Editing an antibody against a clostridial acetyltransferase

A glutamine on a strand of the target, an acetyltransferase from Clostridia, meets both chains of the starting antibody Fv. All structures and binding effects here are computed, and only experiments could confirm them.

Target sequence: MVLTPPVYFDHGDRISFGKHFYANTDLTILDENYVTFGDNVFLAPHVSIYTAGHPIDKDVRNLELEYAKAVTIGDNVWIGGNVVINPGVTIGSDVVIDSGSVVVKDIPSHVVAGGNPCHVIRQITDKDKNNWHTQLKEYEDDIEK

Starting heavy and light chains: VH: QVQLQESGPGLVAPSQSLSITCTVSGFSLTSSLVNWVRQPPGKGLEWLGMILSDGDTDYNSALKSRLSISKDNSKSQVFLKMNSLHTDDTARYYCARDYMLSLDYWGQGTTVTVSS VL: DIVLTQSPASLSASVGETVTITCRASGNINNFLAWYQQKQGKSPQLLVYYANKLADGVPSRFSGSGSGTQYSLKINSLQPDDFGSYYCQHADEGITFGGGTKLEIK

The predicted pose of the binder on its target:
């Protein structure tokens, strides 16, 4: 597990990390409810994860009430920089979240998603795997020359 | 309320170009993908192409050389252009919003007849 | 590259019956399969997305199921308004539709 300072956890005792977790600088987690990460999760700089919010209704909000909903992130997830994840979101496995996204709804497995609000852009397929393995081979061949 | 509406020429001569405008409301083109689909009379659905939220496009490989999709985010409009029309391009043309890699809202469609 | 084989091509049934339409993919599509209903002269309407999730406003007598390469749409207790054409659909680099199933009143 790698956490690159600074890091802010509101409680710290409601966060579960999988194997090979990596976070770049300025990770913020408000864990009023549980935040669960699977294995091989990579966070770029300035990722914010919120499990708490306030009611939209001003009269209820002015009673200083808040709600807390868990956030779950699966395995093999890459979250881009300046991404905000809102309360109650489930992100599946094998997911890429583009930088600058605001995630307000669940994200299924095997996709690239992005935007504000964050939305599914495309599926991650075997063609993506083949393309990156081809580029890796070319890089390895170039180094050996 | 999410709505899409196609506007096209109706009748077009062979070898000419088709231009259709899809006007959307109730959602932003900067946060949604839009697809184009056509349906020849009495036949099934055929995907033509899509435009991503960032403006990148993807096309049906069989039609790619004749298709161009573009958009104007500020006008909430998506444009379909098809060159070198054949009578086989006679169809009802739809634009549809993408949600979870499915098409959750469709326009009413516009019929294009390719005839001399 | 993914081919969808939809069956049957046509189906006759009576009001009150239960019918099932199938869609077979040539490869694993990770539950990214949708079902559409199209009534004559109208635009298609989304019924089911992500294999088993009902679209807003769709009656619960419609249900989707399946995983991997095999998917089904089930319509319980057919109503007069359910007759029309049904299409399955998958998306990866582009969109692929099944050939359609025409559901007719017996």
């Amino acid at each position: 597990m790698v956490l690159t300072p600074p890091v802010y956890f509101d409680h710290g005792d409601r966060i579960s990390f999988g194997k090979h977790f990596y976070a770049n600088t300025d990770l913020t987690i408000l864990d009023e409810n549980y935040v669960t990460f699977g294995d091989n999760v990579f966070l770029a700089p300035h990722v914010s994860i919120y499990t708490a919010g306030h009611p939209i209704d001003k009269d209820v909000r002015n009673l200083e009430l808040e709600y807390a909903k868990a956030v779950t992130i699966g395995d093999n997830v890459w979250i881009g920089g300046n991404v905000v994840i809102n309360p109650g979101v489930t992100i599946g496995s094998d997911v890429v979240i583009d930088s600058g996204s605001v995630v307000v709804k669940d994200i299924p497995s095997h996709v690239v998603a992005g935007g504000n609000p964050c939305h599914v852009i495309r599926q991650i397929t075997d063609k993506d795997k083949n393309n990156w393995h081809t580029q890796l081979k070319e890089y390895e061949d170039d180094i050996e020359k | 309320q999410v709505q899409l509406q196609e506007s096209g020429p109706g009748l077009v001569a062979p070898s000419q170009s088709l231009s259709i405008t899809c006007t959307v409301s109730g959602f932003s083109l900067t946060s949604s993908l839009v697809n184009w689909v056509r349906q020849p009379p009495g036949k099934g659905l055929e995907w033509l192409g899509m435009i991503l939220s960032d403006g990148d496009t993807d096309y049906n490989s069989a039609l790619k050389s004749r298709l161009s999709i573009s958009k104007d985010n500020s006008k909430s409009q998506v444009f379909l252009k098809m060159n070198s029309l054949h009578t086989d391009d006679t169809a009802r043309y739809y634009c549809a919003r993408d949600y979870m890699l499915s098409l959750d809202y469709w326009g009413q469609g516009t019929t294009v007849t390719v005839s001399s | 590259d993914i081919v969808l084989t939809q069956s049957p091509a046509s189906l006759s049934a009576s009001v009150g019956e239960t019918v099932t339409i199938t869609c077979r993919a040539s490869g694993n599509i990770n539950n990214f399969l949708a079902w559409y209903q199209q009534k004559q002269g109208k635009s298609p309407q989304l019924l089911v997305y992500y294999a088993n999730k009902l679209a807003d406003g769709v009656p619960s007598r419609f249900s989707g199921s399946g995983s991997g390469t095999q998917y089904s749409l089930k319509i319980n207790s057919l109503q007069p308004d359910d007759f029309g054409s049904y299409y399955c659909q998958h998306a990866d680099e582009g969109i692929t539709f099944g050939g359609g199933t025409k559901l007719e009143i017996k």

Numbering runs sequentially along each chain, without an antibody numbering scheme. The glutamine, target Q123, hydrogen-bonds to light N30 and the backbone of light A91, and lies against light F32 and heavy L101. Nearby, heavy M100, light F32 and light Y50 surround target P108. Heavy S31 and S53 hydrogen-bond to target H119, and light D1 forms a salt bridge with target K127.

1. Is heavy S53L + light E93D a gain, a loss or neutral for binding? A large predicted loss. Heavy S53 in CDR-H2 hydrogen-bonds to target H119, while light E93 in CDR-L3 only grazes target K127. The variant cannot be placed reliably. Leucine's inability to hydrogen-bond through its side chain may matter, but the edits are not separated. The starting design stays.

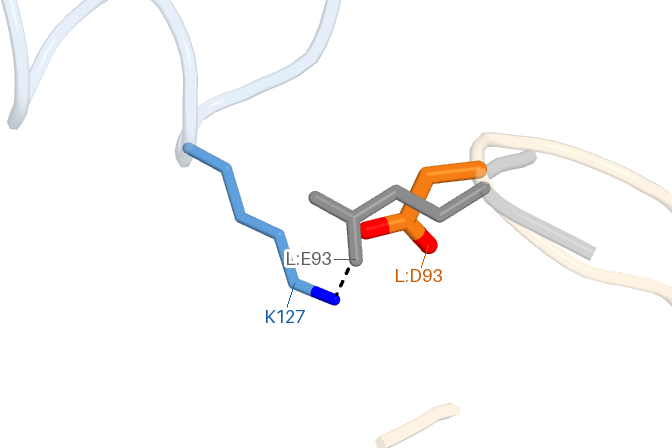
Light E93D beside target K127, with the old side chain gray, the new one orange and the target's residues blue. These views use one predicted model apiece and draw its polar contacts as dashes; only those that persist from model to model count as bonds in the text.

2. Would heavy S31R + heavy L33G + light Y50W make the complex more or less stable? Much less stable, by prediction. Beforehand, the heavy S31 backbone bonds to target H119, heavy L33 skims target H119 to I121, and light Y50 rests against target P108. Afterward, no dependable binding arrangement emerges. Two side chains grow and one disappears, so any could be responsible, and none is kept.

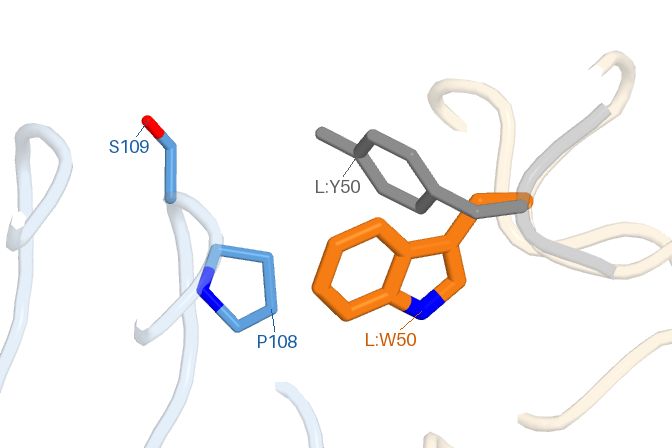
Light Y50W near target P108 and S109, with the variant laid onto the earlier design's pose.

3. Does heavy M100I + light N30Y + light H90N improve, impair or maintain binding? It likely maintains it in the model. Heavy I100 loosens methionine's contact with target P108. Light Y30 still lies against target H110 but hydrogen-bonds to target D126 instead of Q123, which light N90 now brushes. The backbone bond to Q123 passes from light A91 to light I29, and heavy S31 gains contact with target P117. Gains and losses may cancel, and the starting design stays.

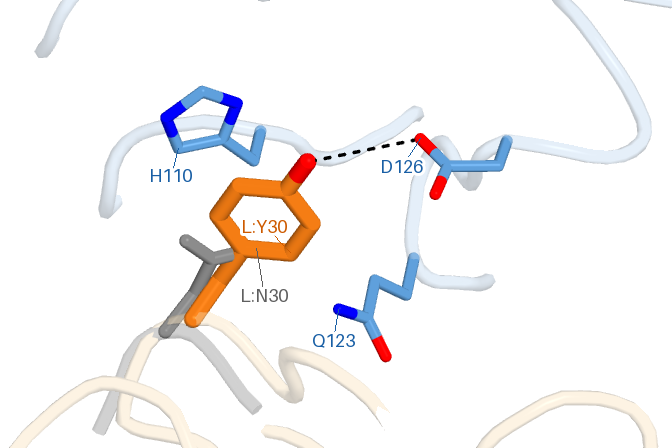
Light N30Y with target H110, Q123 and D126.

4. Does heavy L101M leave the antibody binding better or worse than the best design so far? Far worse, as computed. Heavy L101 in CDR-H3 nestles against target V120, R122 and Q123, whereas the methionine variant finds no trustworthy position. Both residues are hydrophobic, so leucine's compact, branched shape probably matters here. Leucine stays.

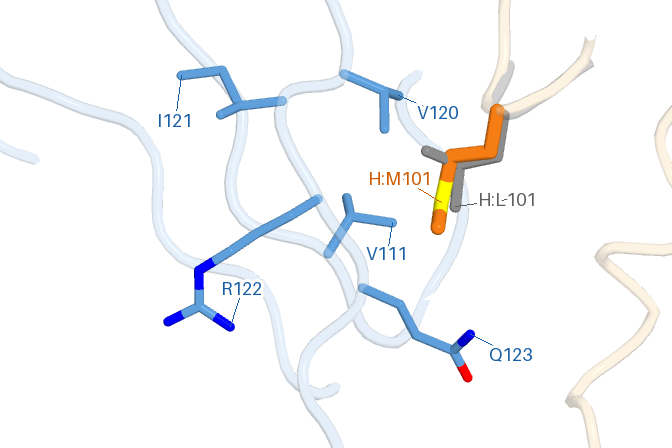
Heavy L101M among target V111, V120, I121, R122 and Q123.

5. In what direction, if any, would light N31E move binding? Upward, the prediction says. Neither asparagine nor glutamate at this CDR-L1 position holds a lasting contact with the target, so the contacts do not explain the gain. The edit is carried forward into the new best design so far.

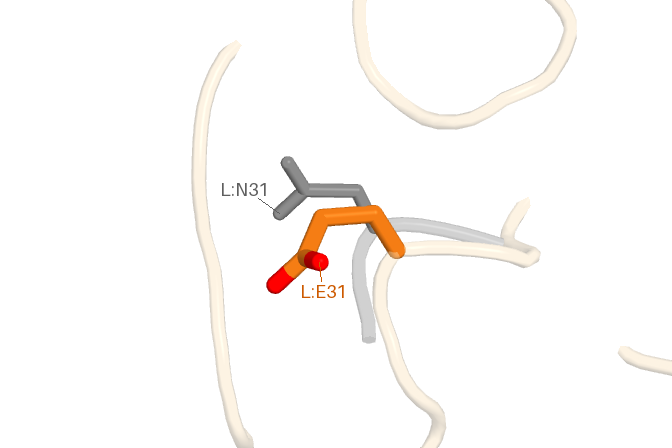
Light N31E, with no target residue close enough to be drawn.

6. What consequence does heavy S31G + light A91V have for binding? Predicted binding becomes much weaker. Both original residues hydrogen-bond through their backbones, heavy S31 to target H119 and light A91 to target Q123, and the variant's placement is uncertain. Glycine might loosen its loop or valine might crowd the interface, since side chains influence where a backbone can sit. Both edits are dropped.

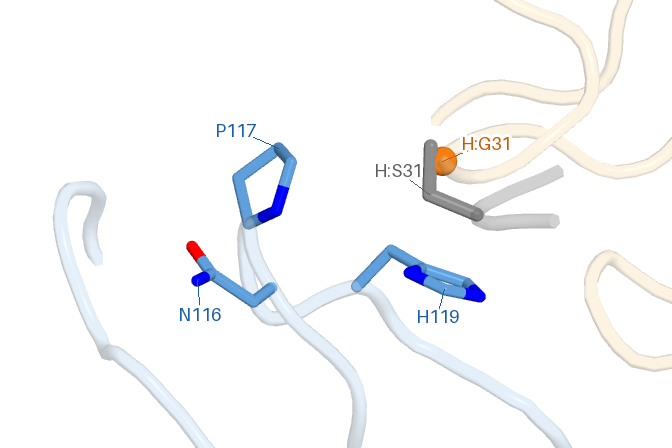
Heavy S31G near target N116, P117 and H119.

7. Does heavy S31N + heavy S53D count as a gain, a loss or neutral? A predicted gain. In place of serine's backbone bond to target H119, heavy N31 in CDR-H1 lies against target G115 and N116 and hydrogen-bonds to the backbone of N116 and P117. Heavy D53 preserves the hydrogen bond to H119. An amide plausibly suits this loop's exposed backbone, and a carboxylate suits histidine, though neither edit earns the credit alone. Both join the best design so far.

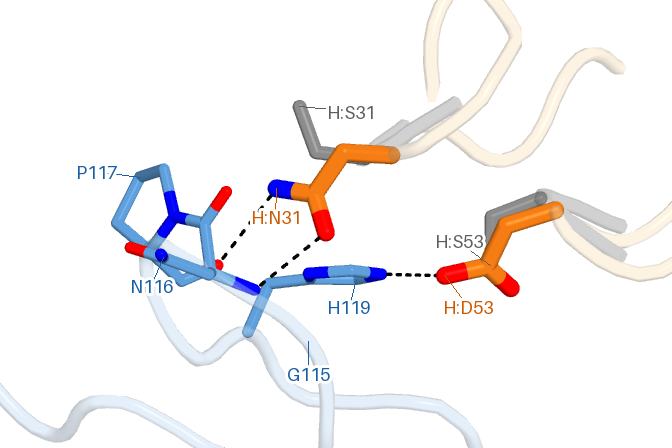
Heavy S31N + heavy S53D with target G115, N116, P117 and H119.

8. With heavy D98T, would the complex be more or less stable? About equally stable, as modelled. Neither residue at this CDR-H3 position keeps in touch with the target, which may be why removing the charge matters little. The edit is not adopted.

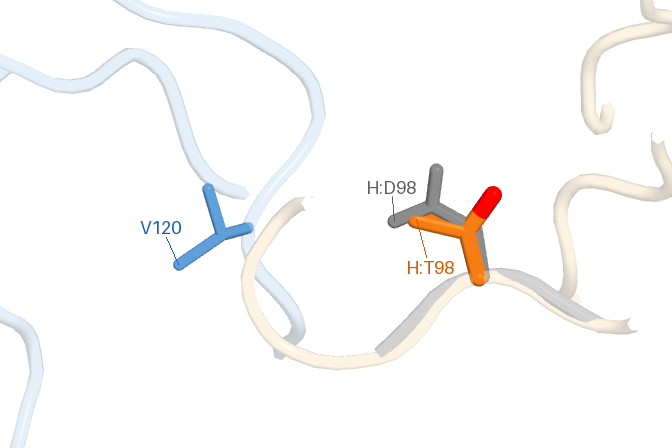
Heavy D98T near target V120.

9. Would light F32S + light D92S improve, impair or maintain binding? It likely impairs it severely, by computation. Light F32 covers target P108, V111 and Q123, while serine merely skims target S109 and H110. Light S92 trades faint contact with target Q123 and T125 for a hydrogen bond to H110. The antibody shifts: heavy L52 meets target R122 and heavy M100 meets target D106 and I107, but heavy N31 loses its bonds to the target loop and heavy L33 leaves target I121. Losing the aromatic ring is a plausible cause, though not isolated. Neither edit is kept.

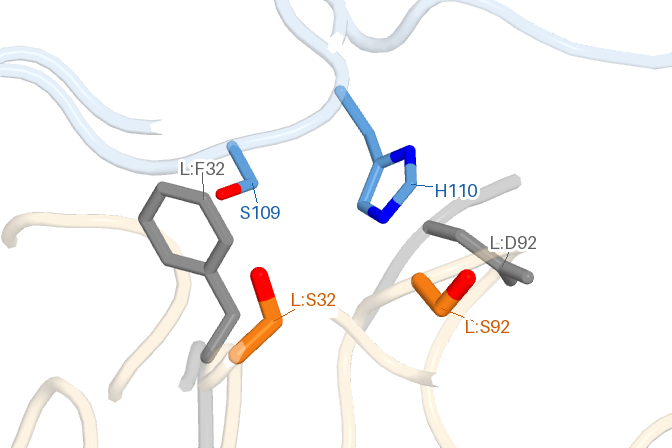
Light F32S + light D92S with target S109 and H110, the old binder laid onto the new pose.

10. Is binding with heavy D53T better or worse than in the best design so far? Far worse, in the prediction. Aspartate's hydrogen bond to target H119 gives way to a glancing contact. Serine also makes that bond, so neither charge nor a hydroxyl alone explains the pattern. Threonine's branch may keep its hydroxyl from lining up. Aspartate stays.

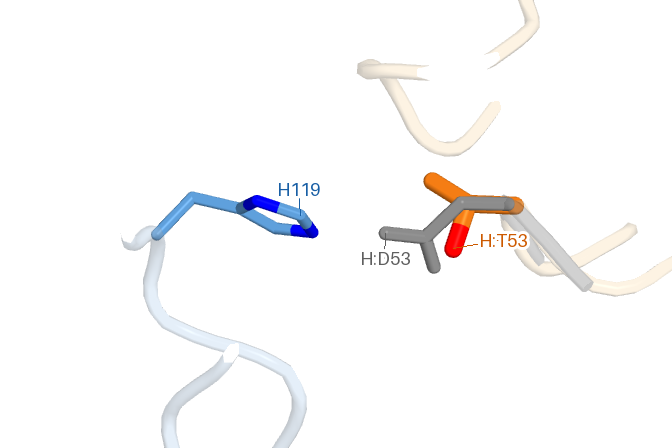
Heavy D53T beside target H119.

11. Which way, if at all, does heavy M100L + light A91D move binding? Sharply downward, as computed. Heavy L100 keeps contact with target P108 and adds V120, and heavy N31 gains a bond to target H119. However, light D91 loses alanine's backbone bond to target Q123, and light E93 swaps the salt bridge it has by now formed with target K127 for one with R122. Together with the valine design, this suggests limited room at light 91, although both have companion edits. The pair is discarded.

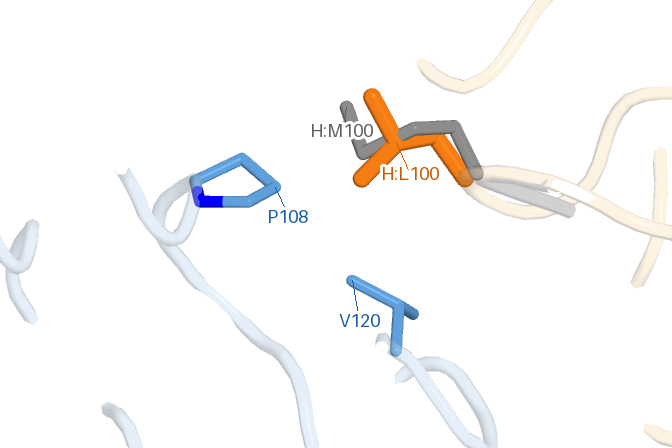
Heavy M100L with target P108 and V120.

12. What does heavy N31L + heavy D98E do to binding? Binding is expected to become weaker. Heavy L31 loses asparagine's bonds to the backbone of target N116 and P117 and only brushes those residues and H119. Heavy E98 just reaches target I121. Since position 98 tolerates threonine, the missing amide is the likelier cause, though glutamate is not tested alone. Neither edit is retained.

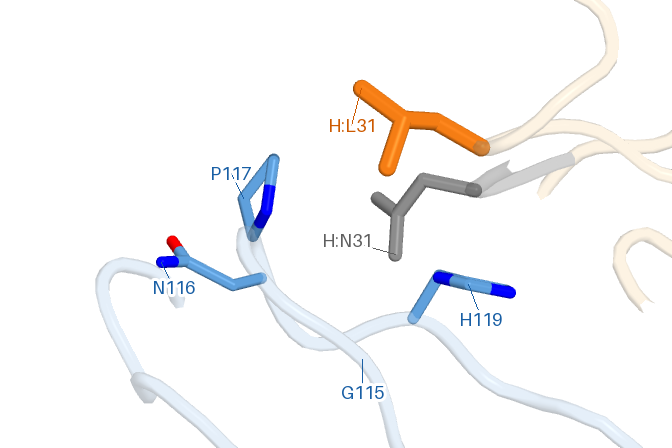
Heavy N31L near target G115, N116, P117 and H119.

13. Is light E93D by itself a gain, a loss or neutral? Neutral, by prediction. The shorter aspartate gives up glutamate's close fit against target K127 but keeps the salt bridge, so either acid seems to serve. This points toward heavy S53L as the trouble in design 1, although the background differs. The best design so far is unchanged.

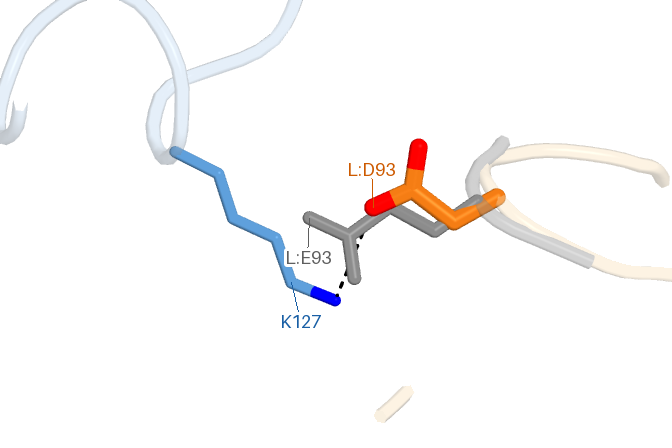
Light E93D beside target K127.

14. Would light I29T + light A91G + light E93D yield a more or less stable complex? More stable, in the model. Light T29 forms a backbone hydrogen bond to target Q123, which isoleucine only grazes in the best design so far. Light G91 keeps its own backbone bond to Q123, and light D93 keeps the salt bridge to target K127. Unedited light D92 now settles against Q123, bonding backbone to backbone. Smaller side chains may let the loops close around the glutamine, but no single edit can be credited. All three are kept.

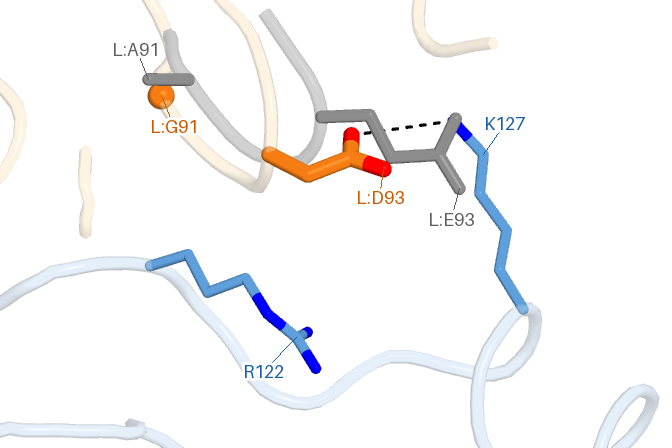
Light E93D + light A91G near target R122 and K127.

Design 14 is the overall best, with a confidently modelled interface and far better predicted binding than the start. It carries heavy S31N + S53D and light I29T + N31E + A91G + E93D.

Final heavy and light chains: VH: QVQLQESGPGLVAPSQSLSITCTVSGFSLTNSLVNWVRQPPGKGLEWLGMILDDGDTDYNSALKSRLSISKDNSKSQVFLKMNSLHTDDTARYYCARDYMLSLDYWGQGTTVTVSS VL: DIVLTQSPASLSASVGETVTITCRASGNTNEFLAWYQQKQGKSPQLLVYYANKLADGVPSRFSGSGSGTQYSLKINSLQPDDFGSYYCQHGDDGITFGGGTKLEIK

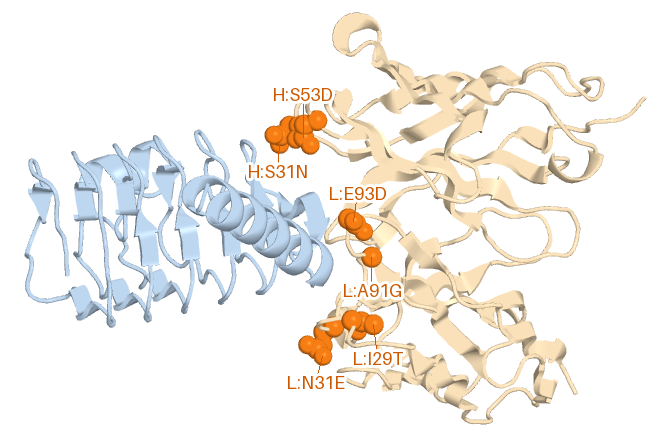
The whole final complex, with the target pale blue, the binder pale orange and the side chains that differ from the start as orange spheres.

The predictions favor surrounding target Q123 with hydrogen bonds from light N30 and the backbone of light 29, 91 and 92, with glycine or alanine at light 91. They favor leucine at heavy 101 against target V120 to Q123, and hydrophobic cover for target P108 from heavy M100, light F32 and light Y50. At the polar edges, they favor asparagine at heavy 31 for the target N116–P117 backbone, aspartate or serine at heavy 53 for target H119, and acids at light 1 and 93 for target K127. Glutamate at light 31 is also favored, for unexplained reasons.

The clearest edits to avoid are heavy L101M and heavy D53T, each predicted to be very costly alone. On evidence from combined edits only, the predictions also discourage enlarging light 91, removing the ring at light 32, and placing leucine at heavy 31 or 53.